# Design review: a nanobody against a JAB domain-containing protein

Target, a JAB domain-containing protein: MWKQEAEKHFQGCKPAEGCGLLAEKDGKEFFWPCKNLASHLDVEITFAIDPLDYAACEDSGAEVLAVIHSHVEGGAEPSEADKKNCRIFMLDWYIYSIQDDNWHYMETELC

Starting nanobody: EVQLVESGGGLVQAGGSLRLSCVASGITYPLLFQAWYRQPPGNERDWVATILDDDTIYADSVKGRFTVSRDNAKNTLYLQMNSLEPEDTATYYCWDFRSNIWGQGTLVTVSS

A model of the two together, with the target as the first chain:
């Protein structure tokens, strides 16, 4: 369901890390694809969701449940930067490893 | 109620500088994730810069000319704009992640 949609989006974002939101509307969860503004390798942060994509998701009447992003190489374990972003966003967090084809989940309270 | 108020816009000649301010009021949380956008006359809003905690990233069109900073004691986000070009003419907006609120905007006009 939403994981399959996210995986498809992340494949299309390669070689950059992709991102999006897990959202809910009318009791249904779905993936909301977003632009990653930090797609350049020379920036210190590897992830910066485009505020316009976030705002559009809320404007659609959906509730944002989590942030989702991909690692192209390496496993799904969060980096220190990922943990910092989790604390800043104060949302649950999912990471998909394209290389390993697996997921990692973080609750916002544990970041 | 959270409110964002931009100021510091005006008319400036190409090559000049301006510093924009965005003052946040009604804040009960740390201002960690904010952004500057601009809307050129008759066009869509374009991303200018993002500050995420202490990290800043910029659109290619402004990199090297614009600098974002924040004074946490004043809940104020700044945009220092140098080497201004006519293409920088726009209404500049600030945005806050936690509230998902935009300010009213401040107009910058760069004349040749």
């Amino acid at each position: 369901m939403w994981k399959q949609e996210a995986e498809k989006h992340f494949q299309g974002c390669k070689p950059a890390e992709g991102c999006g939101l897990l959202a809910e509307k009318d009791g249904k969860e779905f993936f909301w694809p977003c632009k990653n503004l930090a797609s350049h390798l020379d920036v210190e942060i590897t992830f910066a969701i485009d505020p316009l994509d976030y705002a559009a998701c809320e404007d659609s009447g959906a509730e944002v449940l989590a942030v989702i992003h991909s690692h192209v190489e390496g496993g799904a374990e969060p980096s220190e930067a990922d943990k910092k972003n989790c604390r800043i966003f104060m949302l649950d967090w999912y990471i998909y490893s394209i290389q390993d084809d697996n997921w990692h989940y973080m609750e916002t309270e544990l970041c | 109620e959270v409110q964002l108020v931009e100021s510091g816009g005006g008319l400036v000649q190409a090559g000049g500088s301006l510093r924009l301010s965005c003052v946040a009021s009604g804040i009960t949380y740390p201002l960690l994730f904010q952004a500057w956008y601009r809307q050129p006359p008759g066009n869509e809003r374009d991303w200018v810069a993002t500050i995420l905690d202490d990290d800043t990233i910029y659109a290619d069109s402004v990199k090297g000319r614009f600098t974002v900073s924040r004074d946490n004691a004043k809940n104020t986000l700044y945009l220092q704009m140098n080497s201004l070009e006519p293409e920088d003419t726009a209404t500049y907006y600030c945005w806050d992640f936690r509230s998902n609120i935009w300010g009213q905007g401040t107009l910058v006009t760069v004349s040749s």

The site combines a largely hydrophobic target loop, from Leu37 to Asp50, with two helical stretches. One carries Pro51, Tyr54 and the acidic Glu58 and Asp59; the other carries Lys84, Ile88 and Phe89. Numbering is sequential along each chain and follows no antibody scheme.

All structures and binding changes here are computed, not measured. Each mutant is built on the parent, the best design so far.

## p.Asp53Ser + p.Asn100His

Binder Asp53 (CDR2) touches target Ile88 and forms a salt bridge with Lys84; binder Asn100 (CDR3) touches target Ala55 and hydrogen-bonds to Glu58. Upon these swaps, the complex is predicted to form far less readily. No reliable pose emerges to show which is responsible.

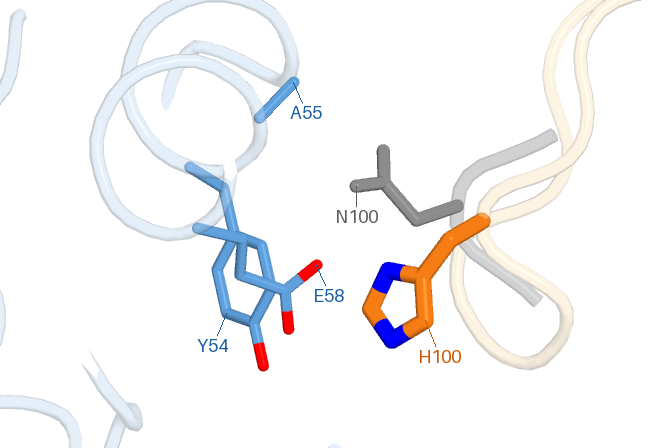
Binder p.Asn100His, old side chain gray and new orange, with target Tyr54, Ala55 and Glu58 in blue. Dashes in these pictures mark polar contacts in a single prediction; the text follows the consensus of the predictions, so the two can differ.

## p.Leu32Trp + p.Phe97Ile

Binder Leu32 (CDR1) rests on target Ile88, and binder Phe97 (CDR3) on target Tyr54 and Phe89. Grafting these swaps onto the parent greatly loosens its modelled grip, leaving its placement uncertain. Tryptophan's bulk or isoleucine's branching may fit poorly.

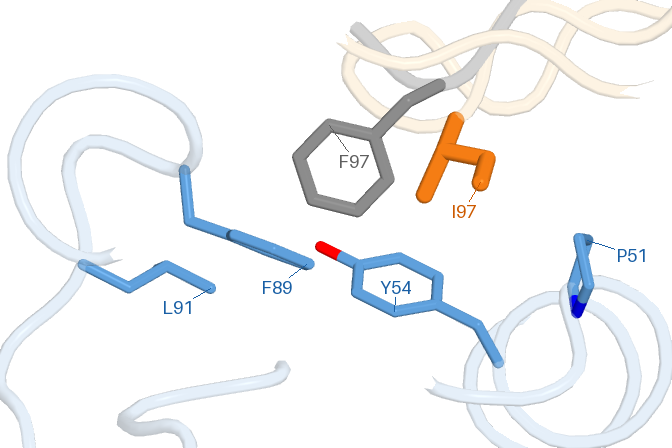
Binder p.Phe97Ile with target Pro51, Tyr54 and Phe89.

## p.Leu32Val + p.Phe97Met

Consider valine and methionine for the same binder residues, which face target Ile88, Tyr54 and Phe89. Predicted affinity is raised, and this mutant becomes the parent.

Both positions keep their partners. Binder Ala35 gains target Pro51 and binder Asn100 hydrogen-bonds to target Asp59, while binder Leu52 leaves target Ile88. A smaller hydrophobe and a flexible one may let the surfaces settle together, though neither earns separate credit.

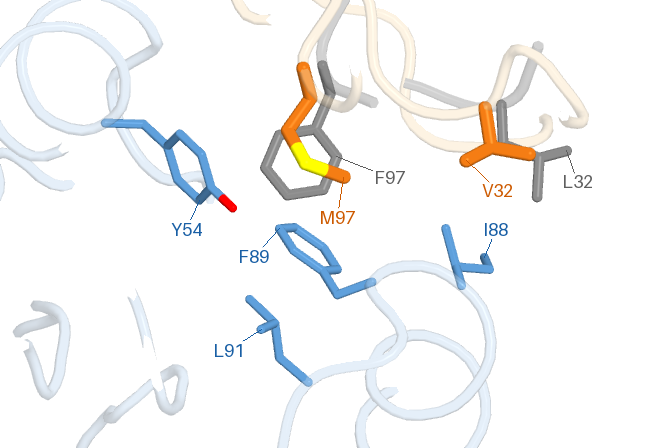
Binder p.Leu32Val + p.Phe97Met with target Tyr54, Ile88 and Phe89.

## p.Leu52Ile + p.Asp55Trp

In CDR2, binder Leu52 touches target Phe89 and binder Asp55 touches target Ile45. After these swaps, the nanobody is expected to bind far more loosely. It finds no dependable pose; the large indole at position 55 may be hard to accommodate.

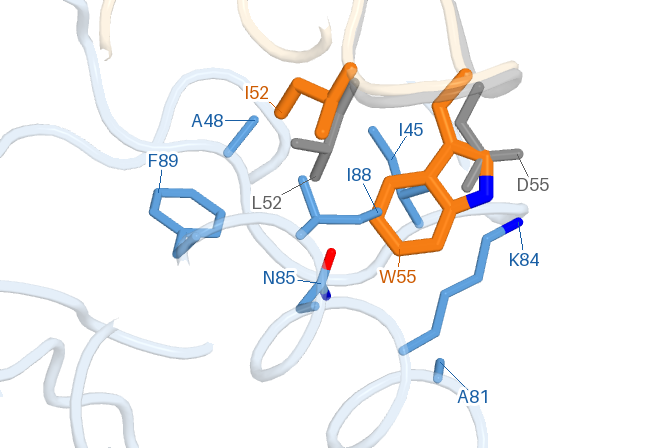
Binder p.Leu52Ile + p.Asp55Trp with target Ile45, Lys84 and Phe89.

## p.Arg98Tyr

Binder Arg98 (CDR3) only grazes target Met90. Assessed with tyrosine here, the mutant underperforms the parent in prediction. The tyrosine lies against target Met90 and hydrogen-bonds to the Ile88 backbone, gains that do not explain the decline.

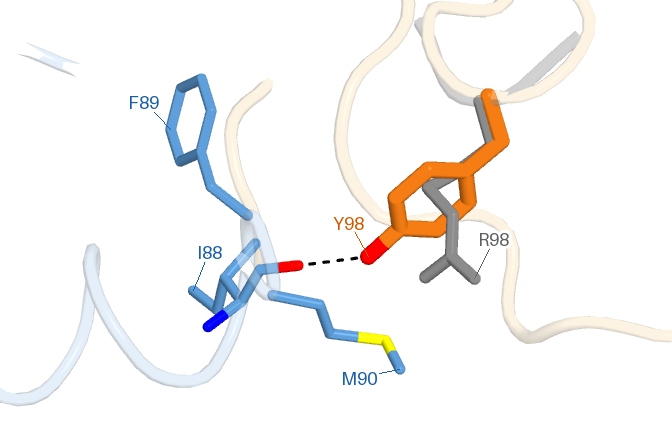
Binder p.Arg98Tyr with target Ile88, Phe89 and Met90.

## p.Thr50Ile + p.Asn100Arg

Binder Thr50 (CDR2) skims target Leu37 and Pro51; binder Asn100 touches target Ala55 and Glu58 and hydrogen-bonds to Asp59. The computed binding verdict on this pair: worsened.

Binder Ile50 packs against both target neighbours, and binder Arg100 forms a salt bridge with target Glu58. However, the Asp59 bond and some packing elsewhere disappear, and binder Asp55 approaches the like-charged target Glu44. These costs may outweigh the gains.

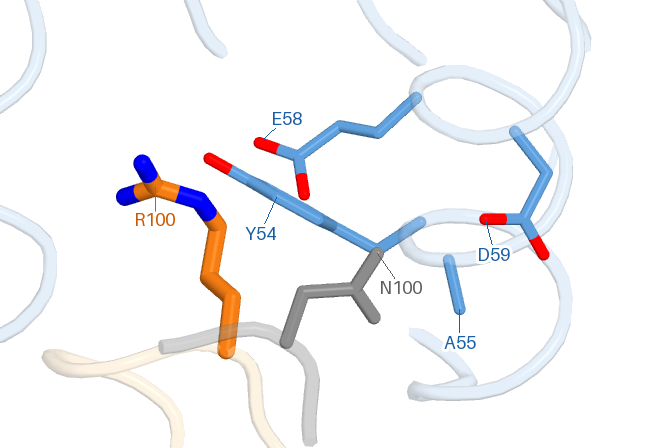
Binder p.Asn100Arg with target Tyr54, Glu58 and Asp59.

## p.Asn100Ser

Binder Asn100, beside target Ala55, Glu58 and Asp59, now changes alone. Upon the swap to serine, the modelled complex forms less readily. Serine hydrogen-bonds to Glu58 but loses the packing and the Asp59 bond, probably for lack of reach. Binder Leu52 also leaves target Phe89.

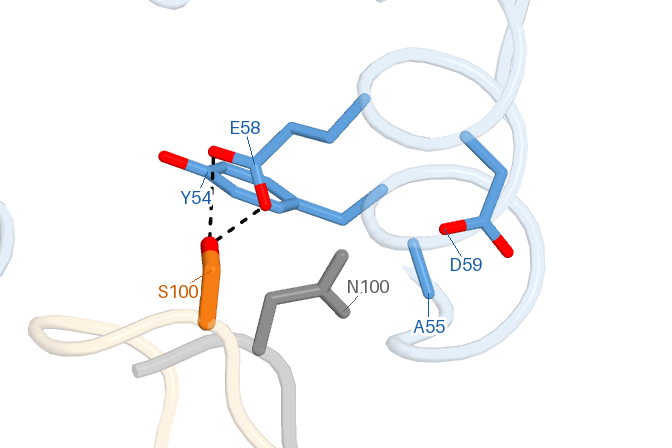
Binder p.Asn100Ser with target Ala55, Glu58 and Asp59.

## p.Leu52Phe + p.Asn100Ser

Binder Leu52 meets target Phe89, and binder Asn100 bonds to target Asp59. Grafting in phenylalanine and serine sharply loosens the predicted grip, with no trustworthy pose. Serine alone costs less, so phenylalanine probably adds to the penalty.

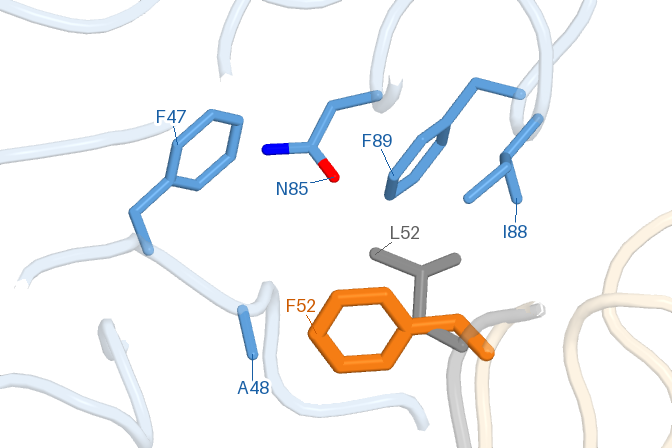
Binder p.Leu52Phe with target Phe47, Ala48 and Phe89.

## p.Asp53Tyr + p.Asn100Thr

Consider replacing binder Asp53, paired with target Lys84, and binder Asn100, bonded to target Asp59. Predicted affinity is greatly lowered, and the pose is unresolved. Tyrosine may crowd the target helix, or threonine may miss asparagine's contacts.

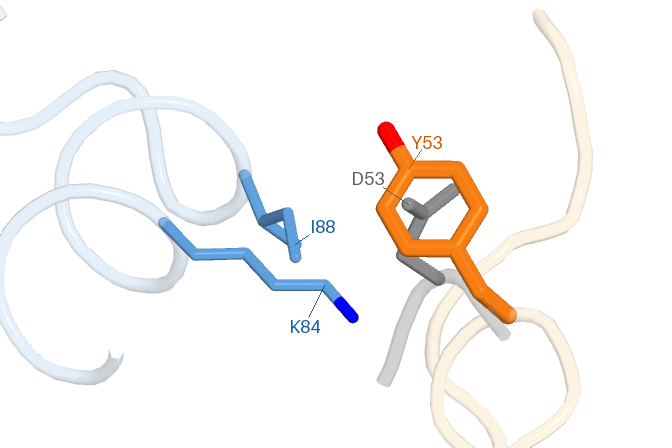
Binder p.Asp53Tyr with target Lys84 and Ile88.

## p.Thr50Val

Binder Thr50 hardly reaches target Leu37 and Pro51. After the swap to valine, the nanobody is expected to bind tighter and becomes the parent.

Binder Val50 sits against target Pro51, and binder Leu52 gains target Ala48. Exchanging a hydroxyl for a methyl preserves the shape and probably suits the nonpolar proline ring better.

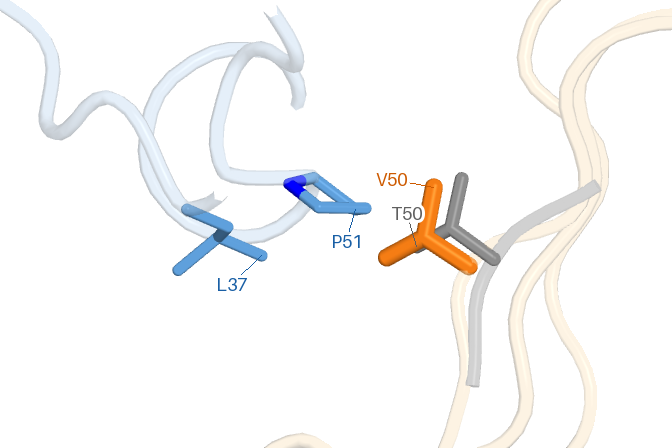
Binder p.Thr50Val with target Leu37 and Pro51.

## p.Leu52Trp

Binder Leu52 now touches target Ile45, Ala48 and Phe89. Assessed with tryptophan here, the mutant is predicted to underperform the parent.

The indole adds target Phe47 and Ile49. Yet binder Phe33 loses target Pro51, binder Tyr37 loses its bond to the target Leu52 backbone, binder Asp53 leaves target Ile88, and binder Asp55 nears target Glu44. In these surroundings, the ring seems to fit at its neighbours' expense.

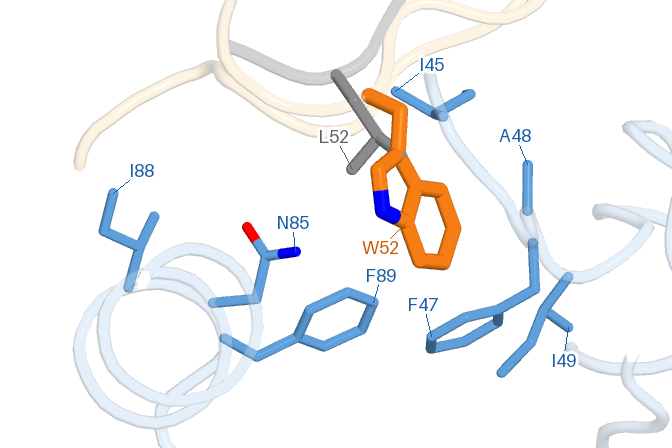
Binder p.Leu52Trp with target Phe47, Ile49 and Phe89.

## p.Val50Thr + p.Asp55Glu

Binder Val50 contacts target Pro51, and binder Asp55 contacts target Ile45. The predicted binding verdict on these swaps: worsened. Glutamate keeps Ile45, but threonine only brushes Pro51, and binder Leu52 loses target Ala48. Undoing the valine gain is the likely cause.

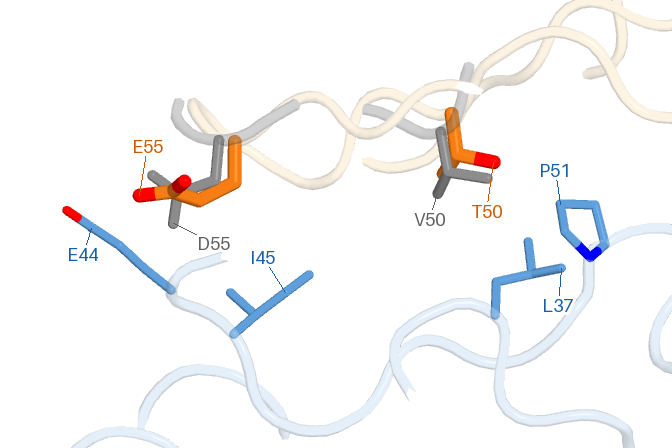
Binder p.Val50Thr + p.Asp55Glu with target Glu44, Ile45 and Pro51.

## p.Met97Arg

Binder Met97 lies against target Tyr54 and Phe89. Upon the swap to arginine, the computed complex forms far less readily. Arginine keeps both contacts and hydrogen-bonds to Tyr54 and the Phe89 backbone, but this probably cannot repay the cost of drawing a charge out of water.

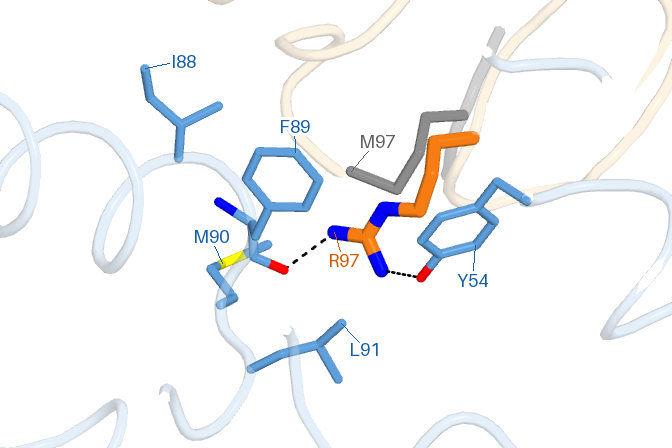
Binder p.Met97Arg with target Tyr54 and Phe89.

## p.Ile57Ser + p.Asn100Leu

Binder Ile57 (CDR2) covers target Leu37, Ala38, Val43 and Ile45; binder Asn100 hydrogen-bonds to target Glu58 and Asp59. Grafting on both swaps greatly loosens the modelled grip, and no clear pose remains. Either could be a mismatch: serine offers little hydrophobic surface, and leucine's side chain cannot hydrogen-bond.

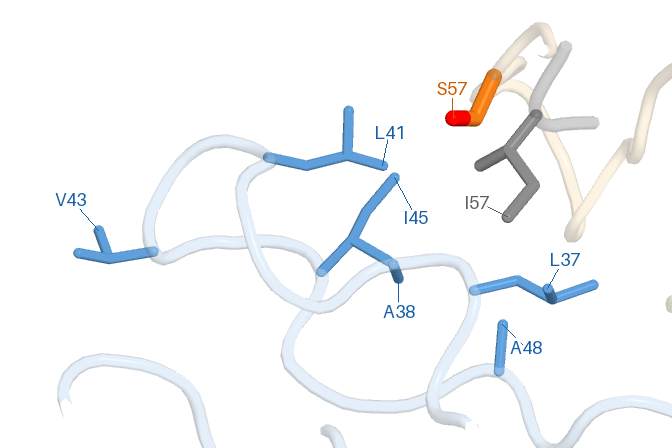
Binder p.Ile57Ser with target Leu37, Val43 and Ile45.

## p.Leu52Ile + p.Asp55Arg

Consider replacing binder Leu52, against target Ile45, Ala48 and Phe89, and binder Asp55, also against Ile45. Predicted affinity is about level, and the parent stays.

Isoleucine retains only Ala48, while arginine keeps Ile45 and hydrogen-bonds to the target Glu44 backbone, perhaps in compensation. This points to tryptophan as the main liability in p.Leu52Ile + p.Asp55Trp.

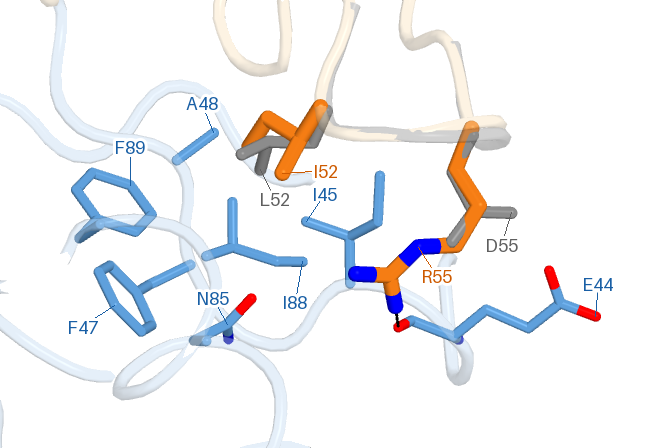
Binder p.Leu52Ile + p.Asp55Arg with target Glu44, Ile45 and Ala48.

## p.Tyr58Trp + p.Asn100Ser

Binder Tyr58 (CDR2) has no lasting target contact, whereas binder Asn100 bonds to target Glu58 and Asp59. After these swaps, looser binding is expected. Tryptophan merely grazes target Leu41, and serine keeps only the Glu58 bond. Serine's penalty alone could account for the result.

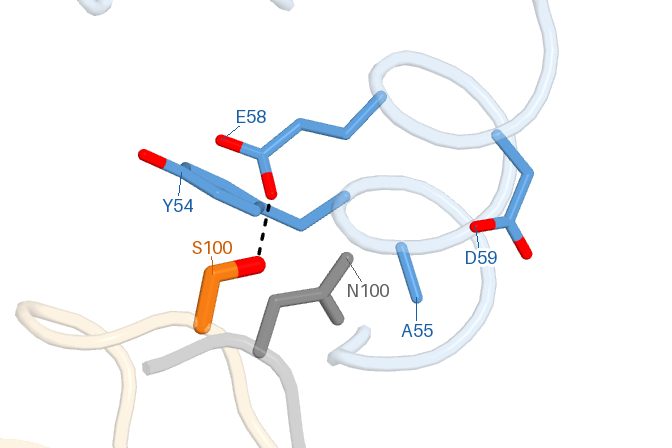
Binder p.Asn100Ser with target Ala55, Glu58 and Asp59.

## p.Phe33Lys

Binder Phe33 (CDR1) spans target Pro51 and Phe89. Assessed with lysine here, the mutant falls far below the parent in prediction and has no convincing pose. A charged chain is probably a poor substitute for a ring between these nonpolar residues.

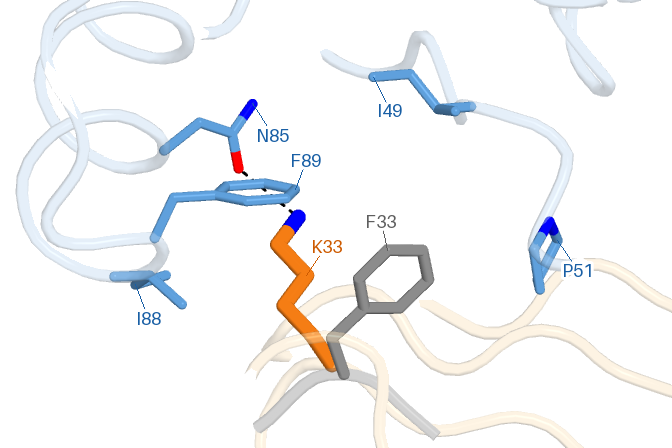
Binder p.Phe33Lys with target Ile49, Pro51 and Phe89.

## p.Tyr58Gln

Binder Tyr58 has no consistent partner on the target. The computed binding verdict on glutamine: roughly steady, so the parent stays. Glutamine scarcely reaches target Leu41, suggesting a peripheral position.

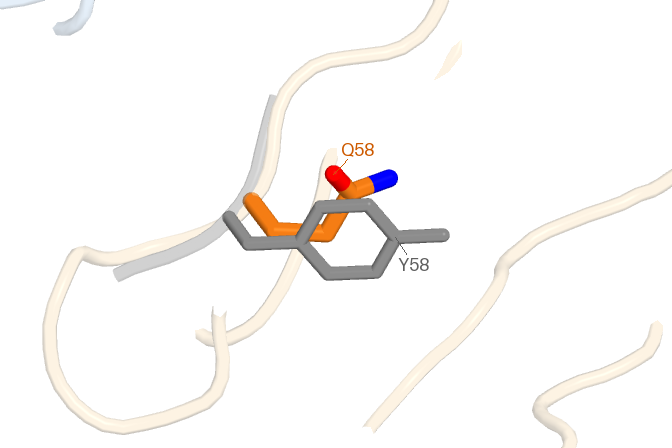
Binder p.Tyr58Gln, with no target residue near enough to draw.

## p.Leu52Trp + p.Asp53Gly

Binder Leu52 touches target Ile45, Ala48 and Phe89; binder Asp53 touches target Ile88 and pairs with Lys84. Upon these swaps, the complex is predicted to form far more readily, and both are kept.

Binder Trp52 retains leucine's partners, adds target Phe47, Ile49 and Trp93, and hydrogen-bonds to the Phe47 backbone. Binder Gly53 makes only glancing contacts. Binder Val32 gains target Phe89, and binder Phe33 gains target Ile49 and Tyr54.

Since tryptophan alone is unfavorable, glycine probably supplies the room or backbone freedom the ring needs. Glycine alone is untested.

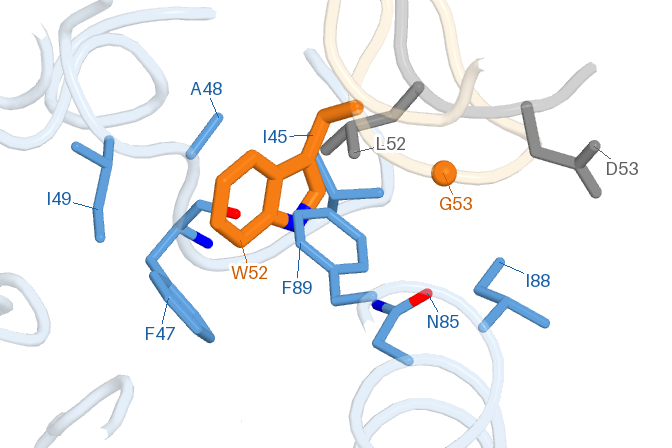
Binder p.Leu52Trp + p.Asp53Gly with target Phe47, Ile49 and Phe89.

## What the target wants from a binder

The best design carries p.Leu32Val + p.Thr50Val + p.Leu52Trp + p.Asp53Gly + p.Phe97Met and is predicted to bind far better than the start.

Its sequence: EVQLVESGGGLVQAGGSLRLSCVASGITYPLVFQAWYRQPPGNERDWVAVIWGDDTIYADSVKGRFTVSRDNAKNTLYLQMNSLEPEDTATYYCWDMRSNIWGQGTLVTVSS

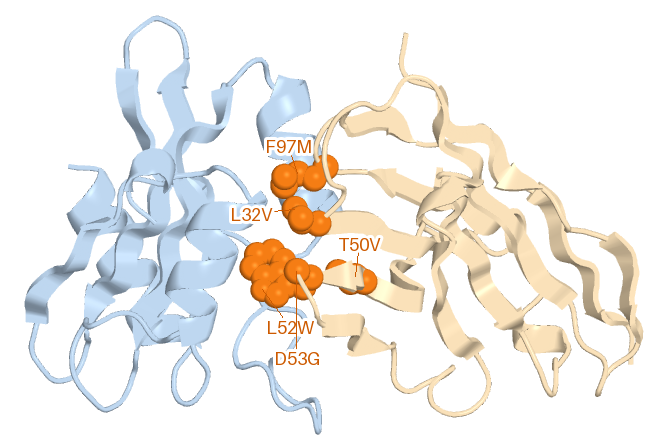
The whole final complex, target pale blue and binder pale orange, with side chains that differ from the start as orange spheres.

The predictions favor a nonpolar core. Binder Val32, Phe33, Val50, Trp95 and Met97 cover target Pro51, Tyr54, Ile88 and Phe89. Binder Ile57 and Trp52 cover the target's hydrophobic loop, with the tryptophan favored only alongside Gly53.

At the acidic edge, they favor binder Asn100, a neutral hydrogen-bond donor that reaches target Asp59. Every mutant replacing it fares worse, although only serine is tested alone. Binder framework residues Tyr37, Trp47 and Trp102 also make contact, and binder Asp54 now pairs with target Lys84, but none of these is varied.

The predictions disfavor positive charge at binder positions 33 and 97, threonine at 50, tyrosine at 98 and probably tryptophan at 55, while position 58 looks tolerant. Extra contacts alone are a poor guide: the favored swaps bring nonpolar side chains onto nonpolar target surface while largely preserving the packing around them.